Mutating an antibody Fv against an XRE family transcriptional regulator

The target was an XRE family transcriptional regulator from Bacillaceae, possibly a single domain of the protein.

Target sequence: MANYIESKLYNVVIGIKIRKLRTERKWTQEELAFRAGMDVTYISDLENGKRNPTNITMKAVAEALEIEYNEIYPTPEEIKEYN

The site was mostly helical. It took in the stretch from N3 to R19, a polar patch from D45 to N52 that ran into a loop, and the C-terminal end around Y82 and N83. The binder was an antibody Fv.

Starting sequence: VH: QVQLQQSGAELMKPGASVKISCKSTGYTYKVEFIEWIKQRPGHGLEWIGEILPKLGIINYNEKFKGKATFTADTSSNTAYMQLSSLTFEDSAVYYCARLPLSLDIPLEEYWGQGTSVTVSS VL: DIVMTQSPSSLSASLGGRVTITCKASQDISNYVGWYQHRPGKGPRLLIHYSSQLAPGIPSRFSGGGSGRDYSFNISNLEPEDIATYYCLQDFTHSTFGGGTKLEIK

Binder residues are marked HC (heavy chain) or LC (light chain), and unmarked residues belong to the target. Numbering is sequential along each chain rather than by an antibody scheme. All structures and binding outcomes here are predictions, with no affinity measurements behind them. The starting design served as the first lead.

Round 1. Mutating Y to F at LC position 50 was predicted to impair binding. This CDR-L2 tyrosine had packed against Y4 and hydrogen-bonded to N3 through its backbone. The variant could not be placed reliably on the target. Since phenylalanine keeps both ring and backbone, the old contacts did not explain the loss.

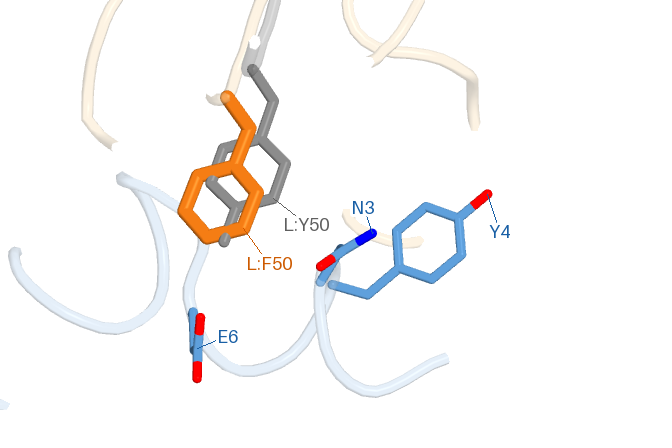
LC Y to F at position 50 near target N3, Y4 and E6, with the old side chain gray, the new one orange and target residues blue. Each close-up shows one of several predicted models, with close polar atoms joined by dashes; the text counts only contacts that most of the models share.

Round 2. With L to F at HC position 55 and I to N at HC position 57, predicted binding was weaker. In CDR-H2, HC L55 had lain against I16 and Y82, and HC I57 against N48. No dependable complex emerged, so the added bulk of one mutation and the polarity of the other were both possible causes.

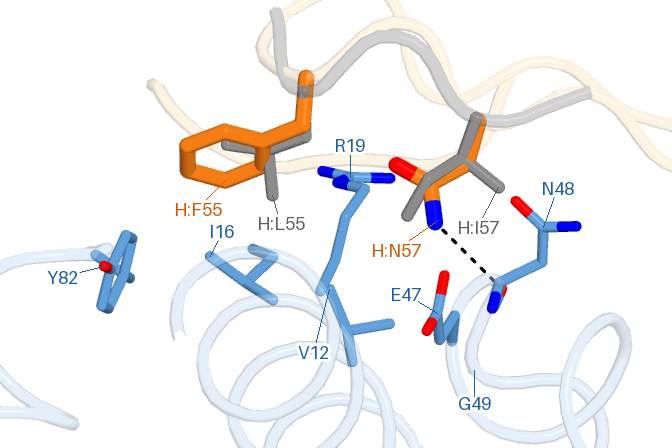
HC L to F at position 55 and I to N at position 57, with target I16, N48, Y82 and their neighbors.

Round 3. A mutation of D to S at LC position 91 underperformed in silico. The CDR-L3 aspartate had formed a salt bridge with K8 and touched M1 and N3. Serine is shorter and uncharged, so losing that bridge plausibly mattered, although the variant's placement was too uncertain to confirm it.

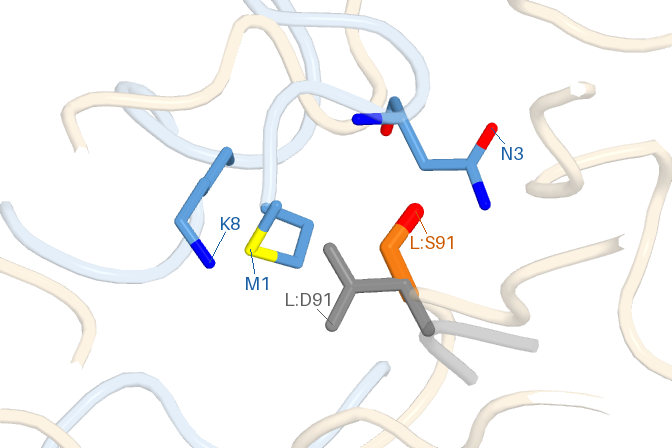
LC D to S at position 91, laid onto the earlier design's pose beside target M1, N3 and K8.

Round 4. On its own, I to R at HC position 57 was computed to be unfavorable. A compact, branched group resting on N48 gave way to a long, charged one, and the model found no convincing binding arrangement. Nearby E47 might have seemed a partner for arginine, but no benefit appeared.

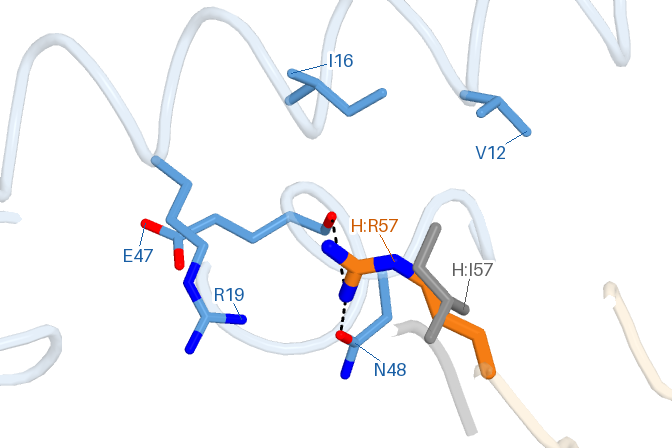
HC I to R at position 57, with target V12, I16, R19, E47 and N48.

Round 5. Predicted binding was much stronger after S to N at HC position 102, and this variant became the current lead. The CDR-H3 serine had only grazed N83, whereas asparagine hydrogen-bonded to it, probably because its amide reached farther. Elsewhere, HC V31 gained packing on L9 and HC L103 on I5, while HC F33 left K8 and LC G34 lost its backbone bond to N3.

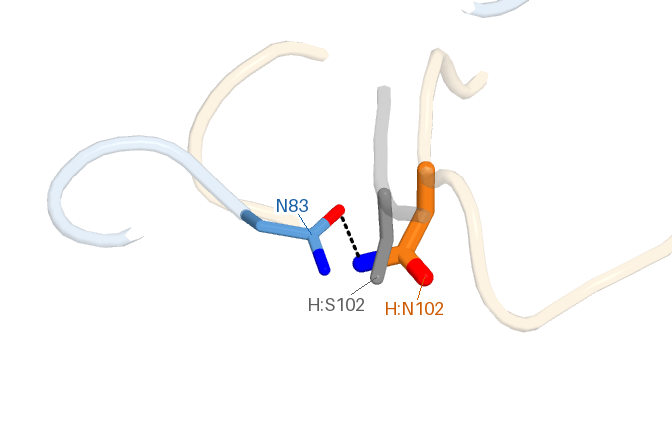
HC S to N at position 102, beside target N83.

Round 6. Combining L to V at HC position 101 with Y to H at LC position 32 was predicted to impair binding severely. HC L101 had packed on K8 and L9. LC Y32, in CDR-L1, had packed on Y4 and N52 and hydrogen-bonded to S7 and N52. Both replacements were smaller and may have left gaps, but the complex was too poorly defined to blame either one.

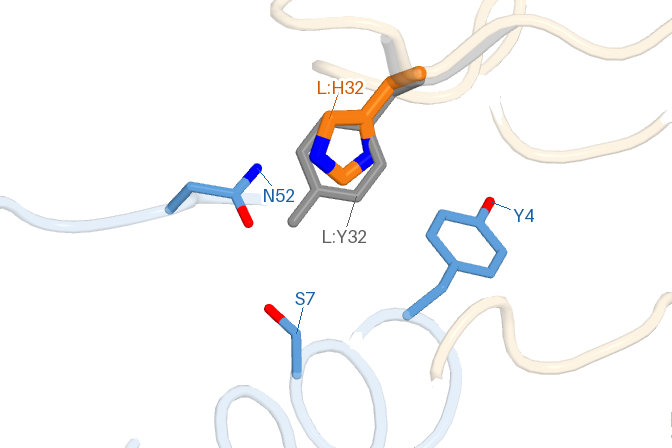
LC Y to H at position 32, laid onto the earlier design's pose with target Y4, S7 and N52.

Round 7. A variant with three LC mutations, Y to F at position 32, F to Y at position 92 and H to Y at position 94, outperformed the current lead in silico and replaced it. LC F32 gave up the tyrosine's hydrogen bonds and packed along Y4, S7 and K8. LC Y92 contacted N52 as before. LC Y94 kept the histidine's hydrogen bond to D45 and added packing on D45 and K50, while HC F33 lost touch with V12. Broader aromatic packing may have helped, but no mutation could be credited individually.

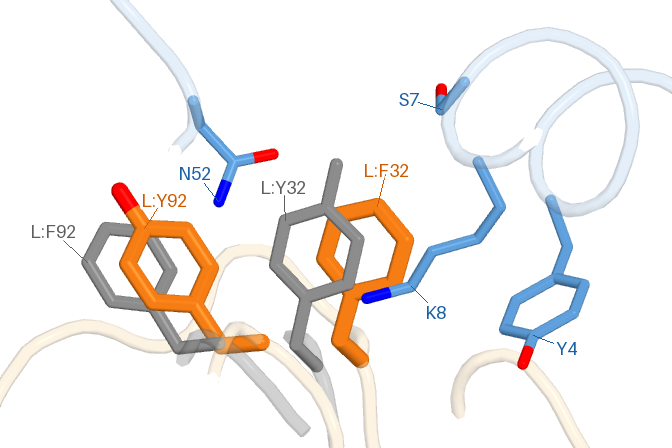
LC Y to F at position 32 and F to Y at position 92, with target Y4, S7, K8 and N52.

Round 8. Mutating D to E at LC position 91 was computed to be highly unfavorable. By now the aspartate packed on Y4, hydrogen-bonded to it and bonded to K8 through its backbone, and glutamate did the same. HC L52 lost contact with V12 and HC L101 with I5, while HC F33 regained V12. These shifts hardly explained so large a loss, but retaining the charge was evidently insufficient.

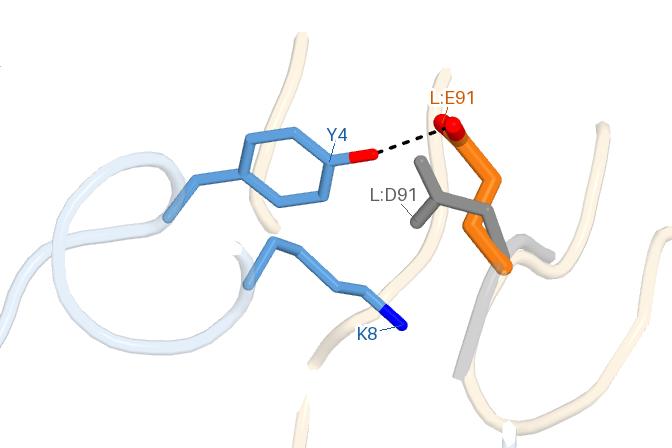
LC D to E at position 91, with target Y4 and K8.

Round 9. Together, G to D at HC position 56 and E to M at HC position 109 were predicted to improve binding, and both were carried forward. Unlike the glycine, HC D56 hydrogen-bonded to R19 through its backbone, and its negative charge may have suited that arginine. Neither residue at HC position 109 touched the target consistently. LC T93 gained a backbone bond to K50, and the V12 and I5 contacts shifted as in round 8. The two mutations' contributions remained unresolved.

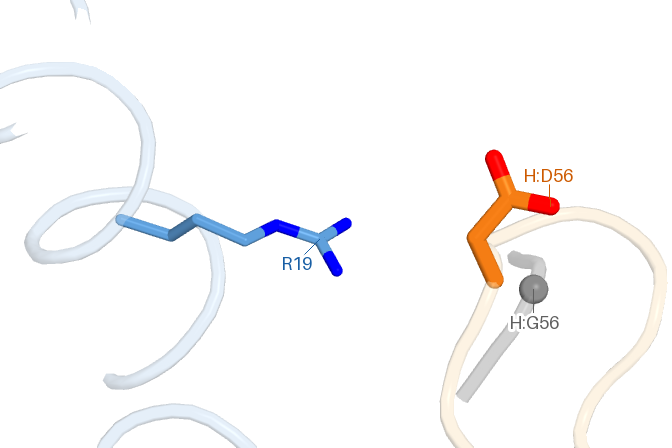
HC G to D at position 56, beside target R19.

Round 10. Tried on the current lead, Y to F at LC position 50 left predicted binding essentially unchanged and was not kept. The tyrosine had packed on N3 and Y4, and phenylalanine retained only Y4. The contrast with round 1 suggested that a mutation's cost depended on the surrounding interface.

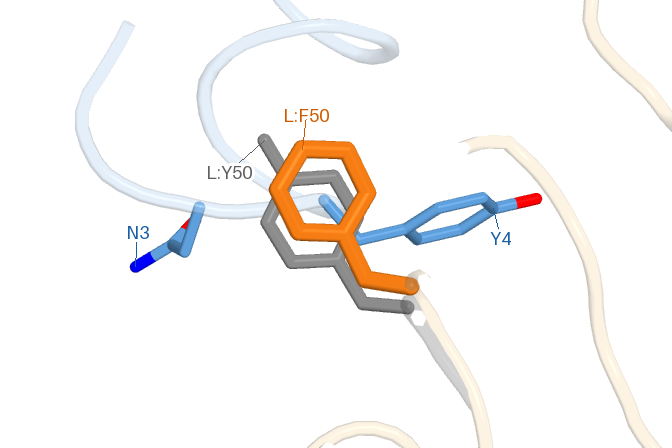
LC Y to F at position 50, with target N3 and Y4.

Round 11. Predicted binding became far weaker with L to A at HC position 103. The leucine had packed against I5, E6, L9 and N83 and made a backbone hydrogen bond to N83, whereas alanine merely brushed I5. The HC D104 bond to N83 and the HC E50 salt bridge with K50 also disappeared. Leucine's nonpolar bulk probably anchored CDR-H3 between the target's first helix and its C-terminus.

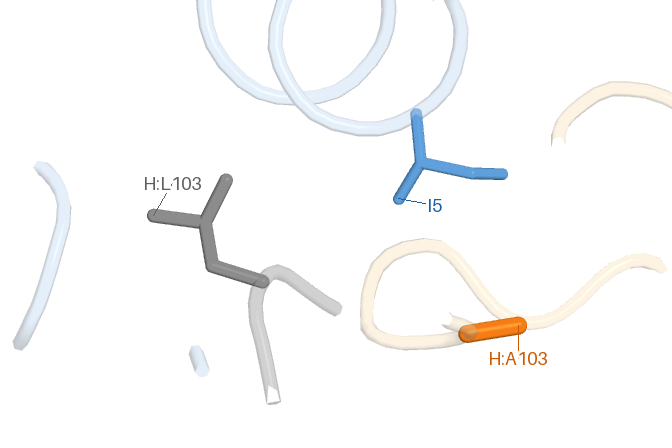
HC L to A at position 103 near target I5, with the old binder laid onto the new pose.

Round 12. The pairing of F to V at LC position 32 and D to W at LC position 91 underperformed badly in silico. Valine still touched Y4 but no longer reached S7 or K8. Tryptophan packed on Y4 without the aspartate's hydrogen bonds to Y4 and K8. HC E50 and LC T93 also lost their links to K50. Lost ring surface, lost polar bonds or both could have been responsible.

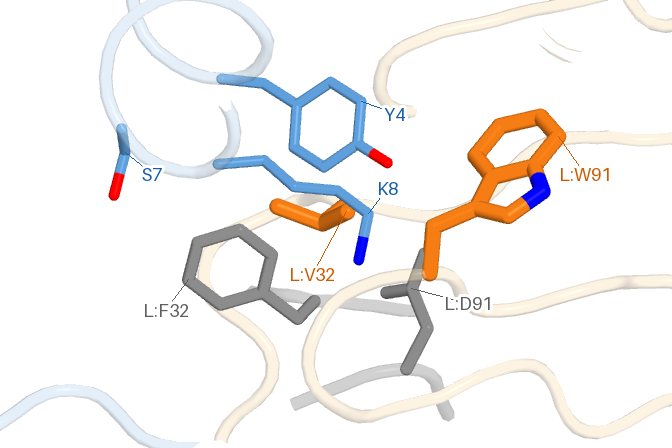
LC F to V at position 32 and D to W at position 91, with target Y4, S7 and K8.

Round 13. V to M at HC position 31 gave weaker predicted binding. The CDR-H1 valine had touched L9, V12 and Y82, while methionine kept only Y82. HC K30 lost its packing on Y82 and HC N102 on N83, and new contacts with K8, including a salt bridge from LC D91, did not compensate. A short, branched side chain apparently fitted this hydrophobic patch better.

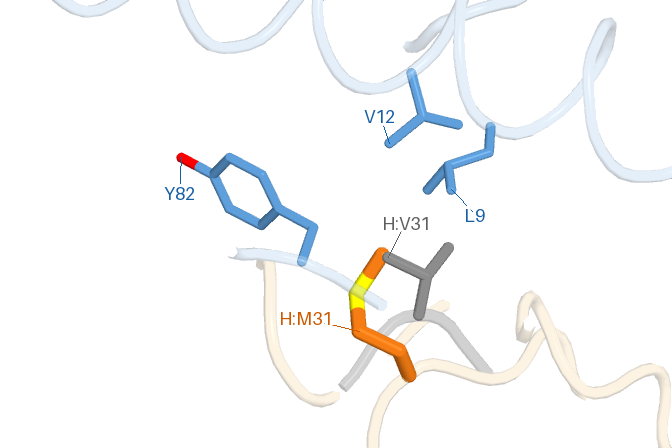
HC V to M at position 31, with target L9, V12 and Y82.

Round 14. The mutation Q to V at LC position 53 was computed to be roughly neutral, so the current lead stood. The CDR-L2 glutamine had made no lasting contact, and valine only skimmed M1, as befitted a peripheral position. LC H49 gained packing on Y4 while LC F32 lost it on S7.

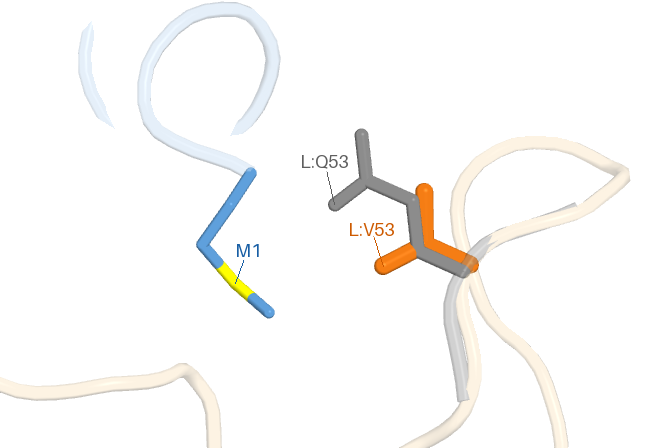
LC Q to V at position 53, near target M1.

Round 15. L to F at HC position 55, with I to P at HC position 57, was predicted to impair binding. Phenylalanine kept the packing on I16 and Y82 but lost the leucine's backbone bond to R19, and proline still touched N48. HC D56 exchanged its own backbone bond to R19 for packing and a salt bridge. Either mutation might have shifted CDR-H2 enough to outweigh that new charge pair.

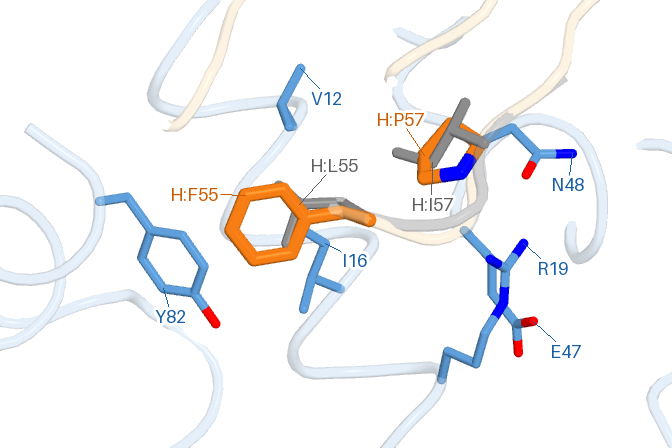
HC L to F at position 55 and I to P at position 57, with target I16, R19, N48, Y82 and their neighbors.

Round 16. A variant carrying I to Y at HC position 57 and P to V at HC position 106 fell far short of the current lead in silico. The isoleucine had rested on N48, and the proline had hardly met I5. With no trustworthy model of the complex, crowding by tyrosine could not be distinguished from a loosening of CDR-H3.

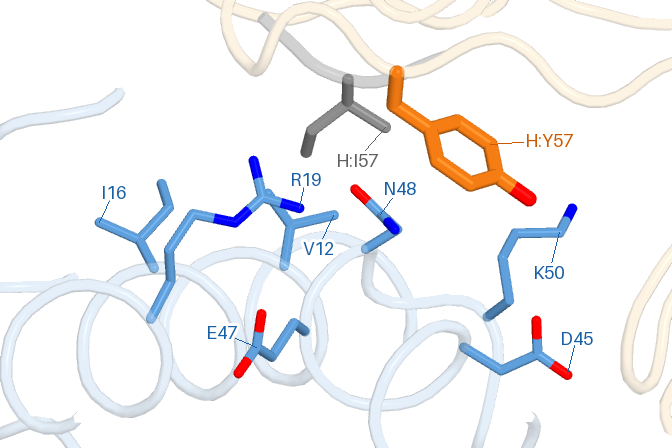
HC I to Y at position 57, with target N48 and neighbors including R19, E47 and K50.

Round 17. L to Q at HC position 101 was computed to be strongly unfavorable. Leucine had packed on K8. Glutamine packed on K8 and L9 and added hydrogen bonds to S7 and the K8 backbone, but HC L103 lost I5, and the backbone bonds from HC D56 to R19 and LC T93 to K50 vanished. The new bonds may not have repaid the cost of burying a polar amide.

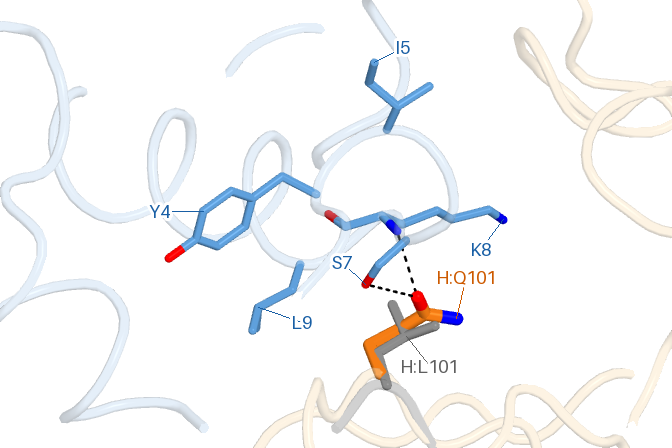
HC L to Q at position 101, with target Y4, I5, S7, K8 and L9.

The best design overall came from round 9, with a confidently modelled interface and far stronger predicted binding than the start. It carried HC D56, N102 and M109, together with LC F32, Y92 and Y94.

Final sequence: VH: QVQLQQSGAELMKPGASVKISCKSTGYTYKVEFIEWIKQRPGHGLEWIGEILPKLDIINYNEKFKGKATFTADTSSNTAYMQLSSLTFEDSAVYYCARLPLNLDIPLEMYWGQGTSVTVSS VL: DIVMTQSPSSLSASLGGRVTITCKASQDISNFVGWYQHRPGKGPRLLIHYSSQLAPGIPSRFSGGGSGRDYSFNISNLEPEDIATYYCLQDYTYSTFGGGTKLEIK

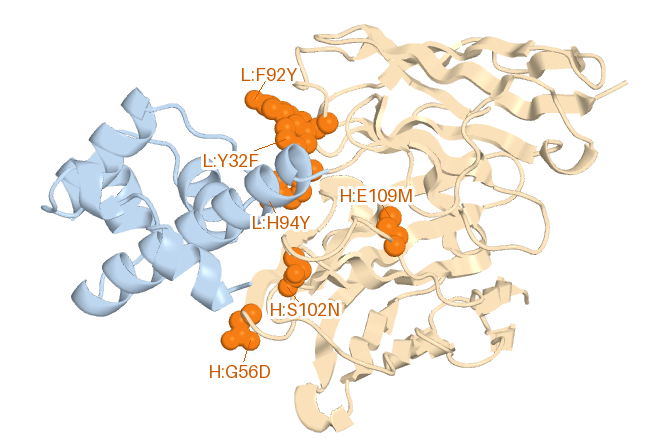
The whole final complex, with the target pale blue, the binder pale orange and side chains that differ from the start as orange spheres.

Overall, the predictions favored close-fitting nonpolar side chains along the target's first helix: leucine at HC 103 against I5 and L9, leucine at HC 101 against K8, valine at HC 31 against L9, V12 and Y82, and a six-membered aromatic ring at LC 32 over Y4. Around these, they favored asparagine at HC 102 beside N83, the clearest single gain, and aspartate at LC 91 beside Y4 and K8. Leucine at HC 55 and isoleucine at HC 57 suited the surface from I16 to N48. Aspartate at HC 56 near R19 and tyrosine at LC 94 against D45 and K50 were supported only in combination with other mutations.

The predictions argued against trimming HC 103, lengthening HC 31, making HC 101 polar, or replacing HC I57 or LC D91 with any of the residues tried. An extra hydrogen bond or salt bridge did not ensure stronger predicted binding when established contacts were lost along the way.